The binder covered a patch of helices and neighbouring loops on an HTH HARE-type domain-containing protein from Bacillota. It was a nanobody (VHH). All structures and changes in binding described here came from prediction, not measurement.

Target sequence, possibly a single domain of the protein: MPGKQNNYTLHEAMKIVLSEAENKTMHASELADEIYRRRLYLKKDGSKAQYTQIRARCGHYSELFEALPGNYIKLKEGVE

Starting nanobody: EVQLVESGGGLVQPGGSLRLSCAASGFTFSHYSMAWFRQAPGKEREGVSGILLIFGNTYYADSVKGRFTISSDNAKNTVYLQMNSLRPEDTAVYYCARMFFDLRNPFRVDEKTYWGKGTLVTVSS

Here is the predicted structure of the unmutated complex.
Amino acid sequence: MPGKQNNYTLHEAMKIVLSEAENKTMHASELADEIYRRRLYLKKDGSKAQYTQIRARCGHYSELFEALPGNYIKLKEGVE
Amino acid sequence: EVQLVESGGGLVQPGGSLRLSCAASGFTFSHYSMAWFRQAPGKEREGVSGILLIFGNTYYADSVKGRFTISSDNAKNTVYLQMNSLRPEDTAVYYCARMFFDLRNPFRVDEKTYWGKGTLVTVSS
């Protein structure tokens, strides 16, 4: 495995994956899986980010992300 | 429909330079990783350079670092590969690809990878 240091924060990893997604929207569990599969972000123990951590980032970075019904996360990324 | 159209290939002497272009259409350009691959006769296709357009990060195969530069013009939906100090071993068909970004292997191809038709670069005396 490459080094244990993350090259991206969790919210940056979310931006990468959501920007590639249909309608910039993805179910939180699928988002967590993609972030892990691509090694964009790892927890301290090397495991994938939990969906609760992804949900917390929606609250913390509400200018970037919107939490939708059904545990979907949408990237806002400006007015584009 | 996703389309990638490469241009700029040709015959060049060793030490020369070429600039390849890849015009992209049919998708939101800035949302993907774009990369150049090459395949010489009898060899496996290999990654050359790529760019993660959302953040502008660039990456290169060790064999081309310092000689090749990838860049983009997002207004034109175009990715460029500036190839300097060309060597005979750079002779190959160069392909533009649209990819999902994967940090473990930025050149990882899968069934979602889209390819152009390629442009031939020949480096010969």
């Amino acid at each position: 495995m490459p080094g244990k240091q993350n090259n991206y924060t969790l919210h940056e990893a979310m931006k990468i994956v959501l920007s590639e997604a249909e309608n910039k929207t993805m179910h939180a569990s699928e988002l967590a899986d993609e972030i892990y599969r691509r090694r964009l972000y790892l927890k301290k123990d090397g495991s994938k980010a939990q969906y609760t951590q992804i949900r917390a980032r929606c609250g913390h970075y509400s200018e970037l992300f919107e939490a939708l019904p059904g545990n979907y996360i949408k990237l806002k990324e400006g007015v584009e | 429909e996703v389309q990638l159209v490469e241009s700029g290939g040709g015959l060049v002497q060793p030490g020369g330079s070429l600039r390849l272009s890849c015009a992209a259409s049919g998708f939101t350009f800035s949302h993907y990783s774009m990369a150049w691959f090459r395949q010489a006769p009898g060899k496996e296709r290999e990654g050359v350079s790529g760019i993660l357009l959302i953040f502008g990060n660039t990456y290169y195969a060790d064999s081309v670092k310092g000689r090749f530069t990838i860049s983009s013009d997002n207004a034109k939906n175009t990715v460029y590969l500036q190839m300097n100090s060309l060597r005979p071993e750079d002779t190959a068909v160069y392909y533009c690809a649209r990819m999902f970004f994967d940090l473990r292997n930025p050149f990882r191809v899968d069934e979602k990878t889209y390819w152009g038709k390629g442009t031939l670069v020949t480096v010969s005396s």

Residues were numbered sequentially along each chain, not by an antibody scheme. The starting design could not be placed on the target with confidence, so none of its residues had known contacts.

The first variant, F100Y, added a hydroxyl to the binder's Phe100 in CDR3. Predicted binding was essentially unchanged. The placement stayed uncertain, and the starting design was kept.

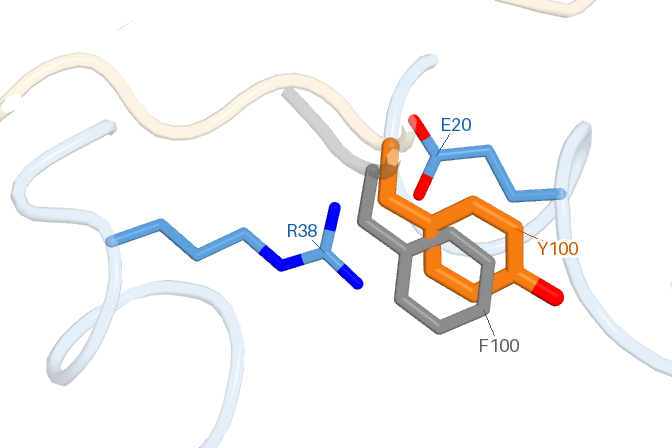
F100Y near target Glu20 and Arg38, with the old side chain in gray, the new one in orange and target residues in blue. These views use one predicted model apiece and draw its polar contacts as dashes; the text counts only contacts that most of the models share.

Y32T shortened a CDR1 side chain, while L103Y and R108W put two more aromatic residues into CDR3. The combination scored below the starting design. No reliable interface emerged to show which replacement mattered.

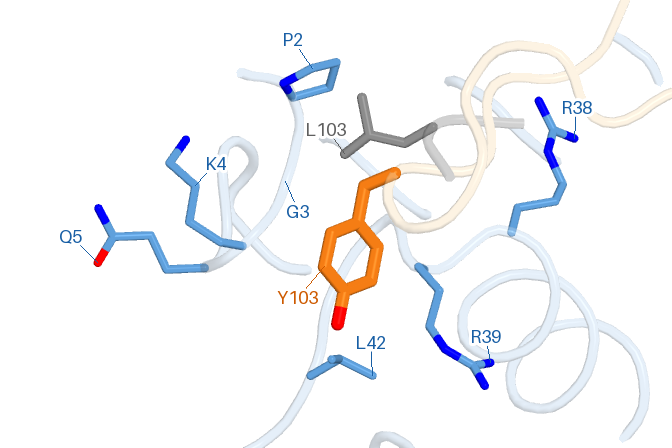
L103Y, with target residues including Lys4, Arg38, Arg39 and Leu42.

In CDR2, I54Y exchanged a branched aliphatic side chain for a larger phenolic one. By the model, this variant was less likely to bind than the start. Its position on the target was too uncertain to suggest why.

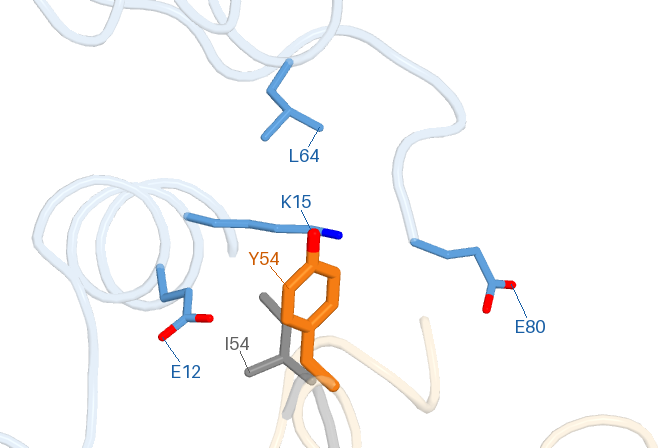
I54Y near target Glu12, Lys15, Leu64 and Glu80, with the old binder laid onto the new pose.

At the next binder position, F55H substituted a smaller, more polar ring. Predicted binding was reduced. The phenyl ring may have offered useful nonpolar surface, though there were no dependable contacts to confirm it.

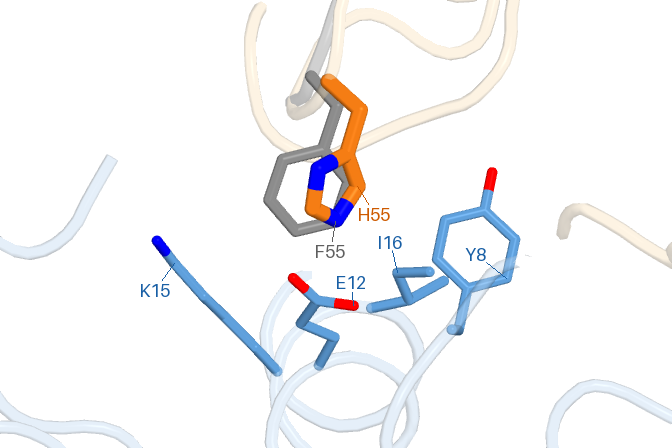
F55H beside target Tyr8, Glu12, Lys15 and Ile16.

R104E reversed a charge in CDR3. It was predicted to be tolerated, scoring about level with the start. The binding mode remained unresolved, and the replacement was not carried forward.

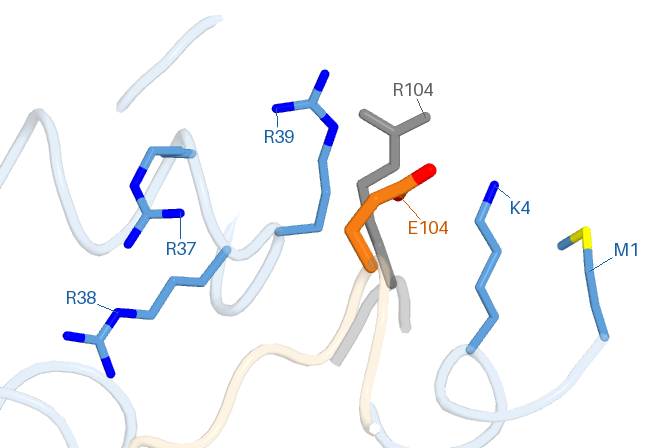
R104E, with target Lys4, Arg37, Arg38 and Arg39.

I54D and F55H made CDR2 more polar and were combined with L103Y in CDR3. This variant scored below the start. That agreed with the result for F55H alone, but the parts played by the other two were unknown.

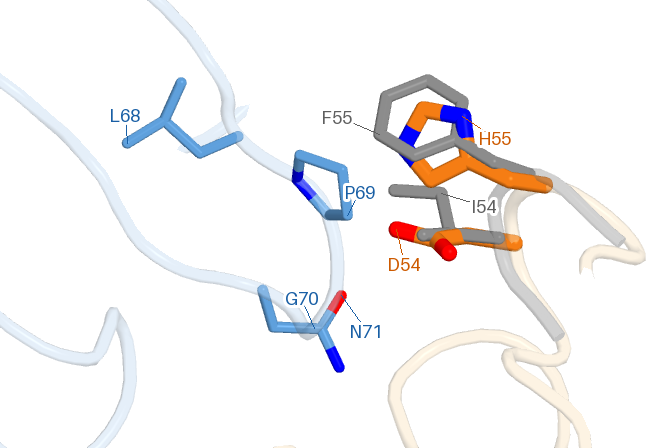
F55H and I54D near target Leu68, Pro69, Gly70 and Asn71, with the old binder superimposed on the new pose.

The next variant introduced an acid in CDR2 with N57D, lengthened one in CDR3 with D102E, and added a ring with L103F. Together these were expected to reduce affinity relative to the start. There was no trustworthy structure with which to separate their effects.

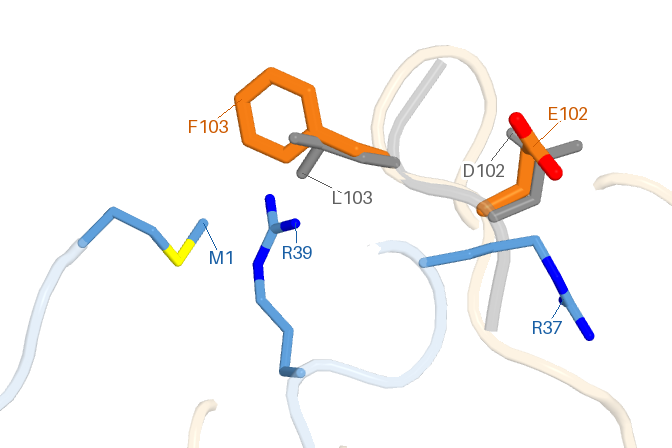
L103F and D102E near target Met1, Arg37 and Arg39, with the old binder overlaid on the new pose.

F101N put a small amide in place of a CDR3 phenyl ring. The replacement was predicted to be damaging. Loss of hydrophobic bulk was a plausible cause, inferred from the chemistry alone.

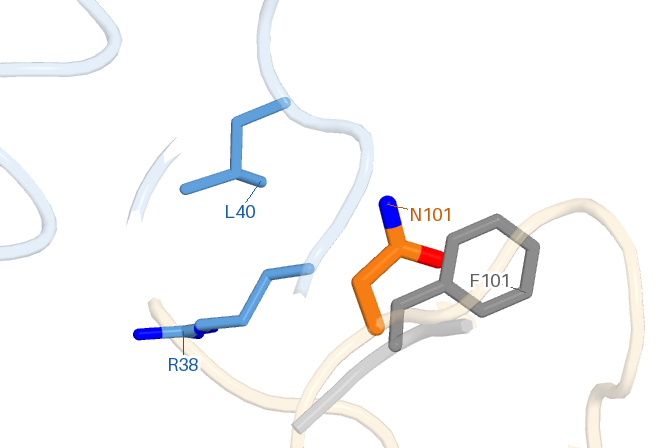
F101N by target Arg38 and Leu40, with the old binder laid onto the new pose.

F55D exchanged the phenyl ring in CDR2 for a short, charged side chain. The variant scored below the starting design. It could not be placed reliably, but together with F55H it suggested that this position preferred a nonpolar residue.

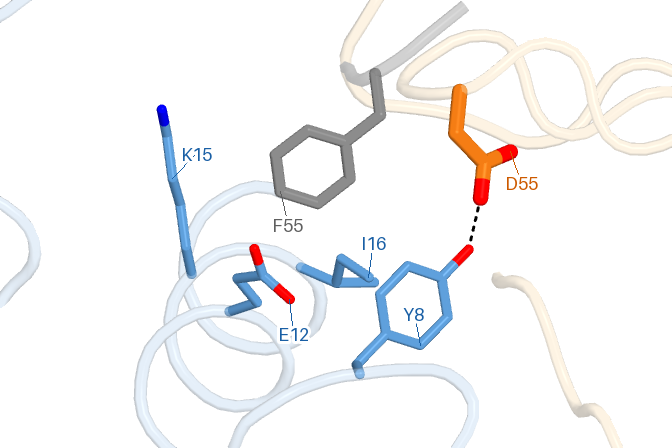
F55D beside target Tyr8, Glu12, Lys15 and Ile16.

H31Y enlarged a CDR1 ring, while F100R added a charge to CDR3 and R104P constrained its backbone. By the model, the result was less likely to bind than the start. With the placement still in doubt, the cause could not be traced.

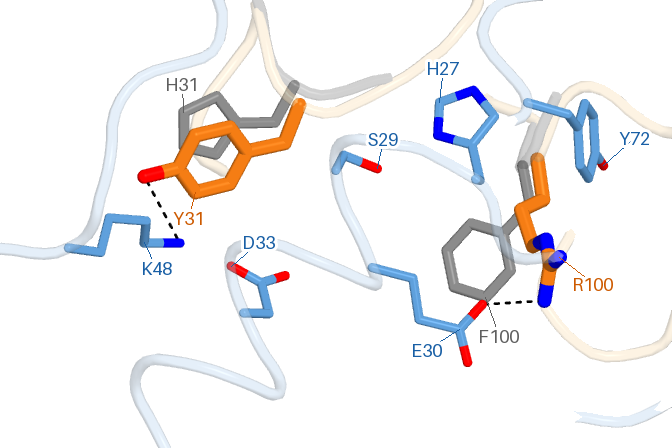
H31Y and F100R near target His27, Glu30, Asp33 and Tyr72, with the old binder superimposed on the new pose.

Y32R and D102N shifted the binder's charge in the positive direction, and L103F accompanied them. Predicted binding fell below that of the starting design. No firm contacts were available to explain the drop.

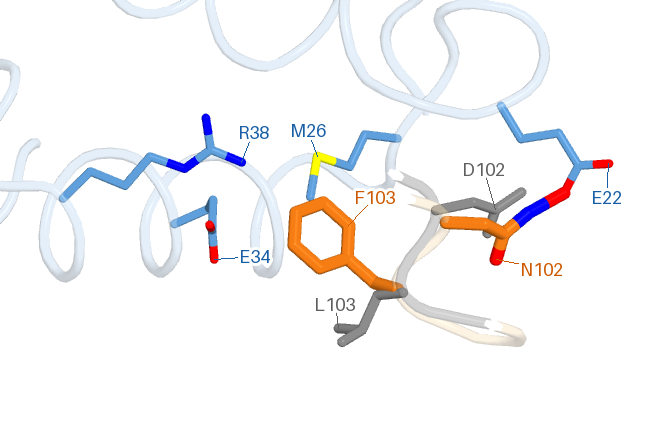
L103F and D102N near target Glu22, Met26, Glu34 and Arg38, with the old binder overlaid on the new pose.

I54W placed a bulky indole in CDR2, alongside F100H and D102Q in CDR3. The set was predicted to be damaging. Size, polarity and charge had all changed at once, and none could be singled out.

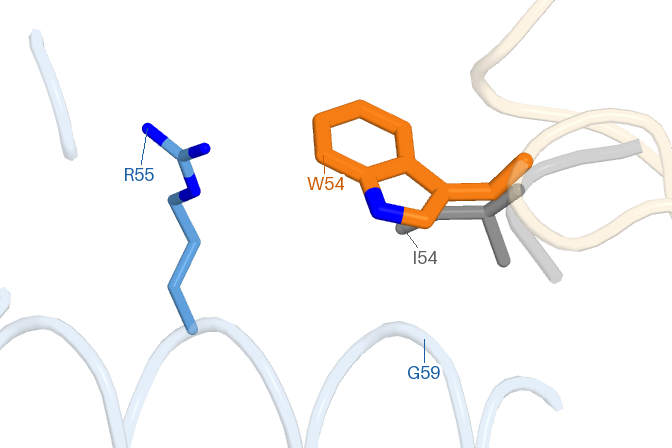
I54W by target Arg55 and Gly59, with the old binder laid onto the new pose.

Another variant paired I54L and N57D in CDR2 with D102S, which removed an acid from CDR3. It scored below the starting design, which remained the best design so far. Its modelled complex was too uncertain to interpret.

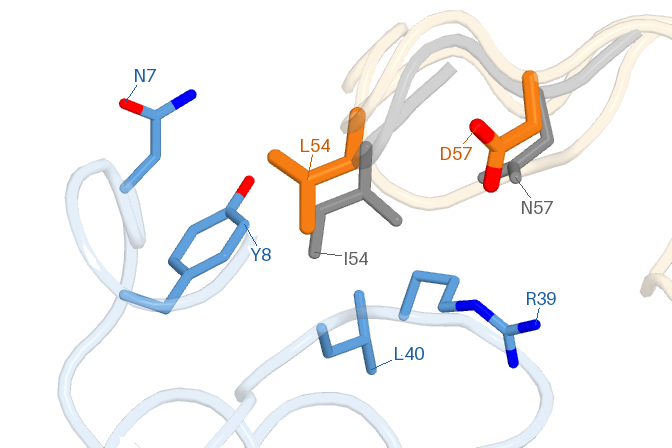
I54L and N57D near target Asn7, Tyr8, Arg39 and Leu40, with the old binder superimposed on the new pose.

N57D was then made alone, turning the amide of binder Asn57, which had no established partner, into a carboxylate of similar size. Predicted binding was greatly improved, and this became the best design so far. The nanobody now sat in a well-defined position, with Asp57 hydrogen-bonded to target Tyr8. A carboxylate is a strong acceptor for a tyrosine hydroxyl, which may have helped fix CDR2 in place. Both earlier variants containing N57D had also replaced binder Asp102 and one other residue, and those accompanying changes had apparently cancelled the benefit.

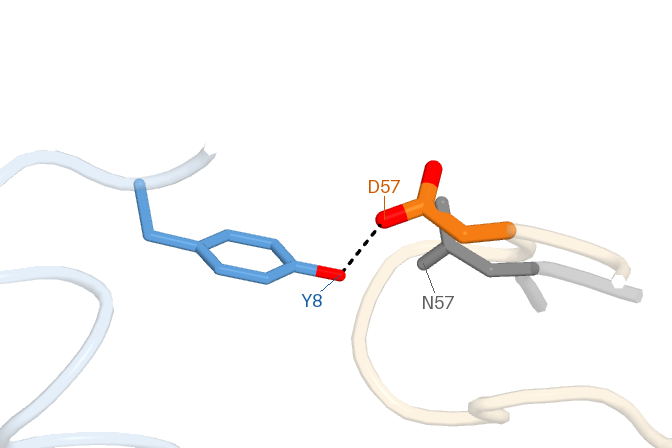
N57D beside target Tyr8.

With Asp57 carried forward, F55I put a branched aliphatic side chain in place of binder Phe55, which rested against target Tyr8, Glu12 and Ile16. The variant scored far below the best design so far. Ile55 touched the same three residues, and binder Ile54 gained a contact with target Ile16. Farther away, however, binder Tyr32 lost its contact with target Glu20, and binder Arg104 lost its backbone hydrogen bond to target Arg38. The change of shape may have shifted how this design sat, at the expense of the other two loops.

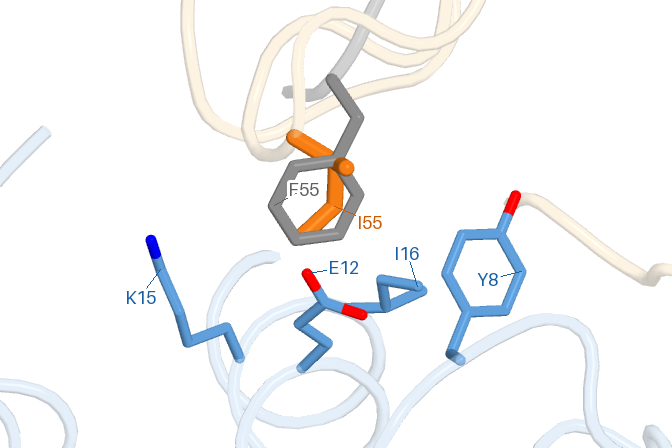
F55I with target Tyr8, Glu12, Lys15 and Ile16.

F100E introduced an acid where the ring of binder Phe100 lay against target Glu20. The replacement was predicted to be severely damaging, and the binder no longer had a dependable position. It probably both removed packing surface and brought two negative charges together.

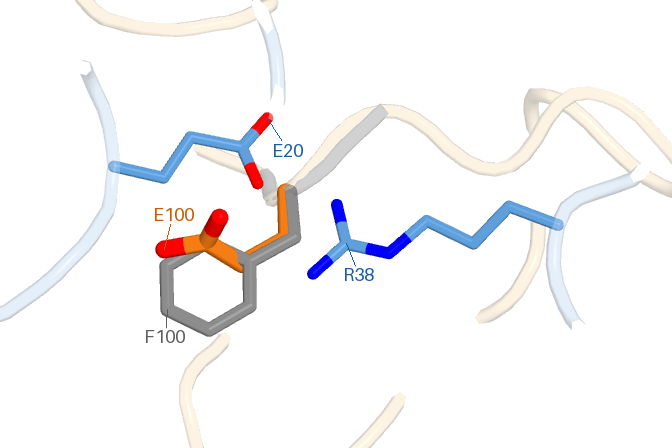
F100E near target Glu20 and Arg38, with the variant laid onto the earlier design's pose.

H31R, L103G and R104G were made together. In CDR1, His31 had hydrogen-bonded to target Ser19 and touched Lys24. In CDR3, Leu103 had lain against target Asn7 and Arg39, Arg104 had held its positive charge close to that same Arg39, and both had made backbone hydrogen bonds with target Arg38. By the model, this variant was far less likely to bind than the best design so far. Its placement became uncertain, leaving no new contacts to read. Two adjacent glycines may have stripped away packing and made CDR3 too flexible, although no one replacement could be blamed.

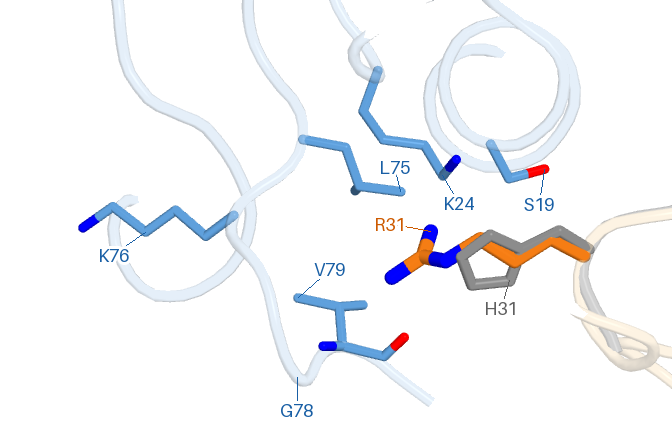
H31R near target Ser19, Lys24, Lys76 and Val79, with the variant superimposed on the earlier design's pose.

The next variant combined H31R, F55I and R104G, again on the N57D design. It thus replaced the histidine at target Ser19 and Lys24, the phenylalanine over target Tyr8, Glu12 and Ile16, and the arginine beside target Arg39. The combination was expected to enhance affinity greatly, and it became the best design so far. Binder Arg31 kept the histidine's contacts, added a hydrogen bond to the backbone of target Ala21 and reached target Glu80. Ile55 covered the same residues as the ring had, while binder Ile54 gained contacts with target Ile16, Ser19 and Glu80. Gly104 kept the backbone hydrogen bond with target Arg38 without putting a positive charge next to Arg39.

Longer reach in CDR1 and less repulsion in CDR3 could both have contributed, but their shares were not separable. F55I had been very unfavorable alone, so its cost was evidently either outweighed or removed in this company. The preceding variant had also carried H31R and R104G, which pointed to the value of keeping Leu103, though the two differed at position 55 as well.

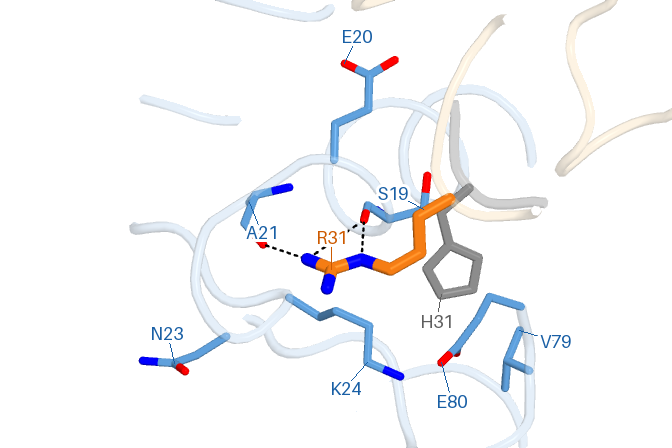
H31R among target Ser19, Glu20, Ala21, Lys24 and Glu80.

On this new background, D102Q substituted a longer, neutral amide for binder Asp102, which formed a salt bridge with target Arg37 and lay against Arg38. Predicted binding was sharply reduced, and the complex could no longer be modelled with confidence. Glutamine cannot supply the negative charge, so the ion pair had probably been anchoring CDR3. Every earlier variant that replaced Asp102 had also scored lower, though always with other changes present. One of them had kept the charge with glutamate, so side-chain length may have mattered too.

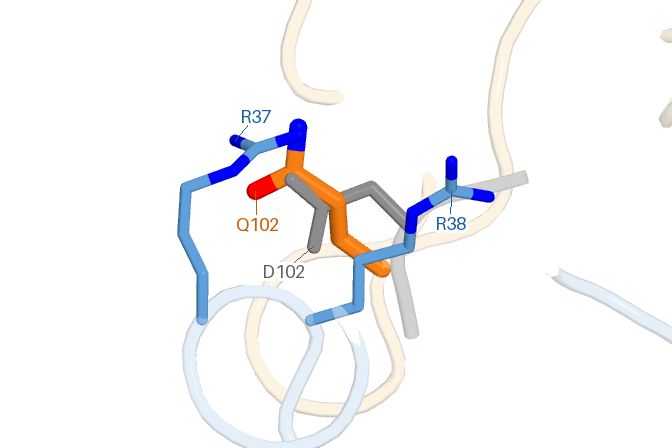
D102Q beside target Arg37 and Arg38.

The best design overall carried H31R, F55I, N57D and R104G. It scored far above the start, and its interface was predicted with confidence.

Final nanobody: EVQLVESGGGLVQPGGSLRLSCAASGFTFSRYSMAWFRQAPGKEREGVSGILLIIGDTYYADSVKGRFTISSDNAKNTVYLQMNSLRPEDTAVYYCARMFFDLGNPFRVDEKTYWGKGTLVTVSS

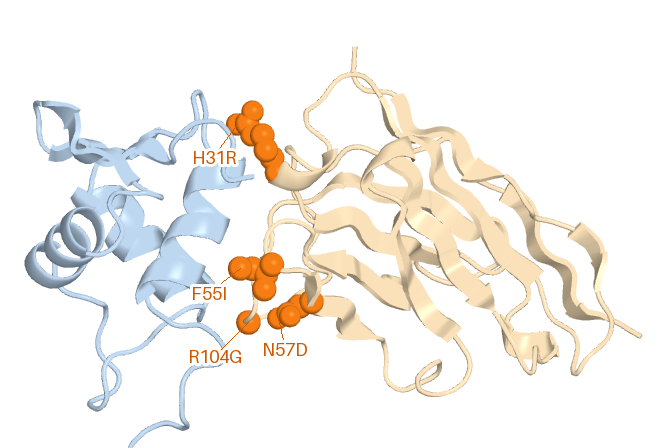
The whole final complex, with the target in pale blue, the binder in pale orange and the side chains that differ from the start as orange spheres.

Taken together, the predictions favored a binder with two short acidic side chains flanking a nonpolar centre. Asp57 hydrogen-bonded to target Tyr8, Asp102 paired with target Arg37, and each was supported by a variant that changed that position alone. Between them, binder Leu52, Ile54, Ile55, Phe101 and Leu103 covered the patch formed by target Tyr8, Ile16 and Leu40, while the rings of binder Tyr32 and Phe100 lay on target Glu20. The backbone at binder positions 101, 103 and 104 hydrogen-bonded to target Arg38. Arginine at 31, reaching target Ser19, Ala21 and Glu80, and glycine at 104, bringing no charge near target Arg39, were favored as a set with isoleucine at 55.

The predictions argued against polar residues at binder positions 55 and 101, tyrosine at 54, an acid at 100 facing target Glu20, and loss of the aspartate at 102. Less directly, they disfavored glycines at both 103 and 104. They also cautioned against judging a replacement in only one setting, since N57D helped alone but not in two combinations, while F55I hurt alone yet belonged to the best design.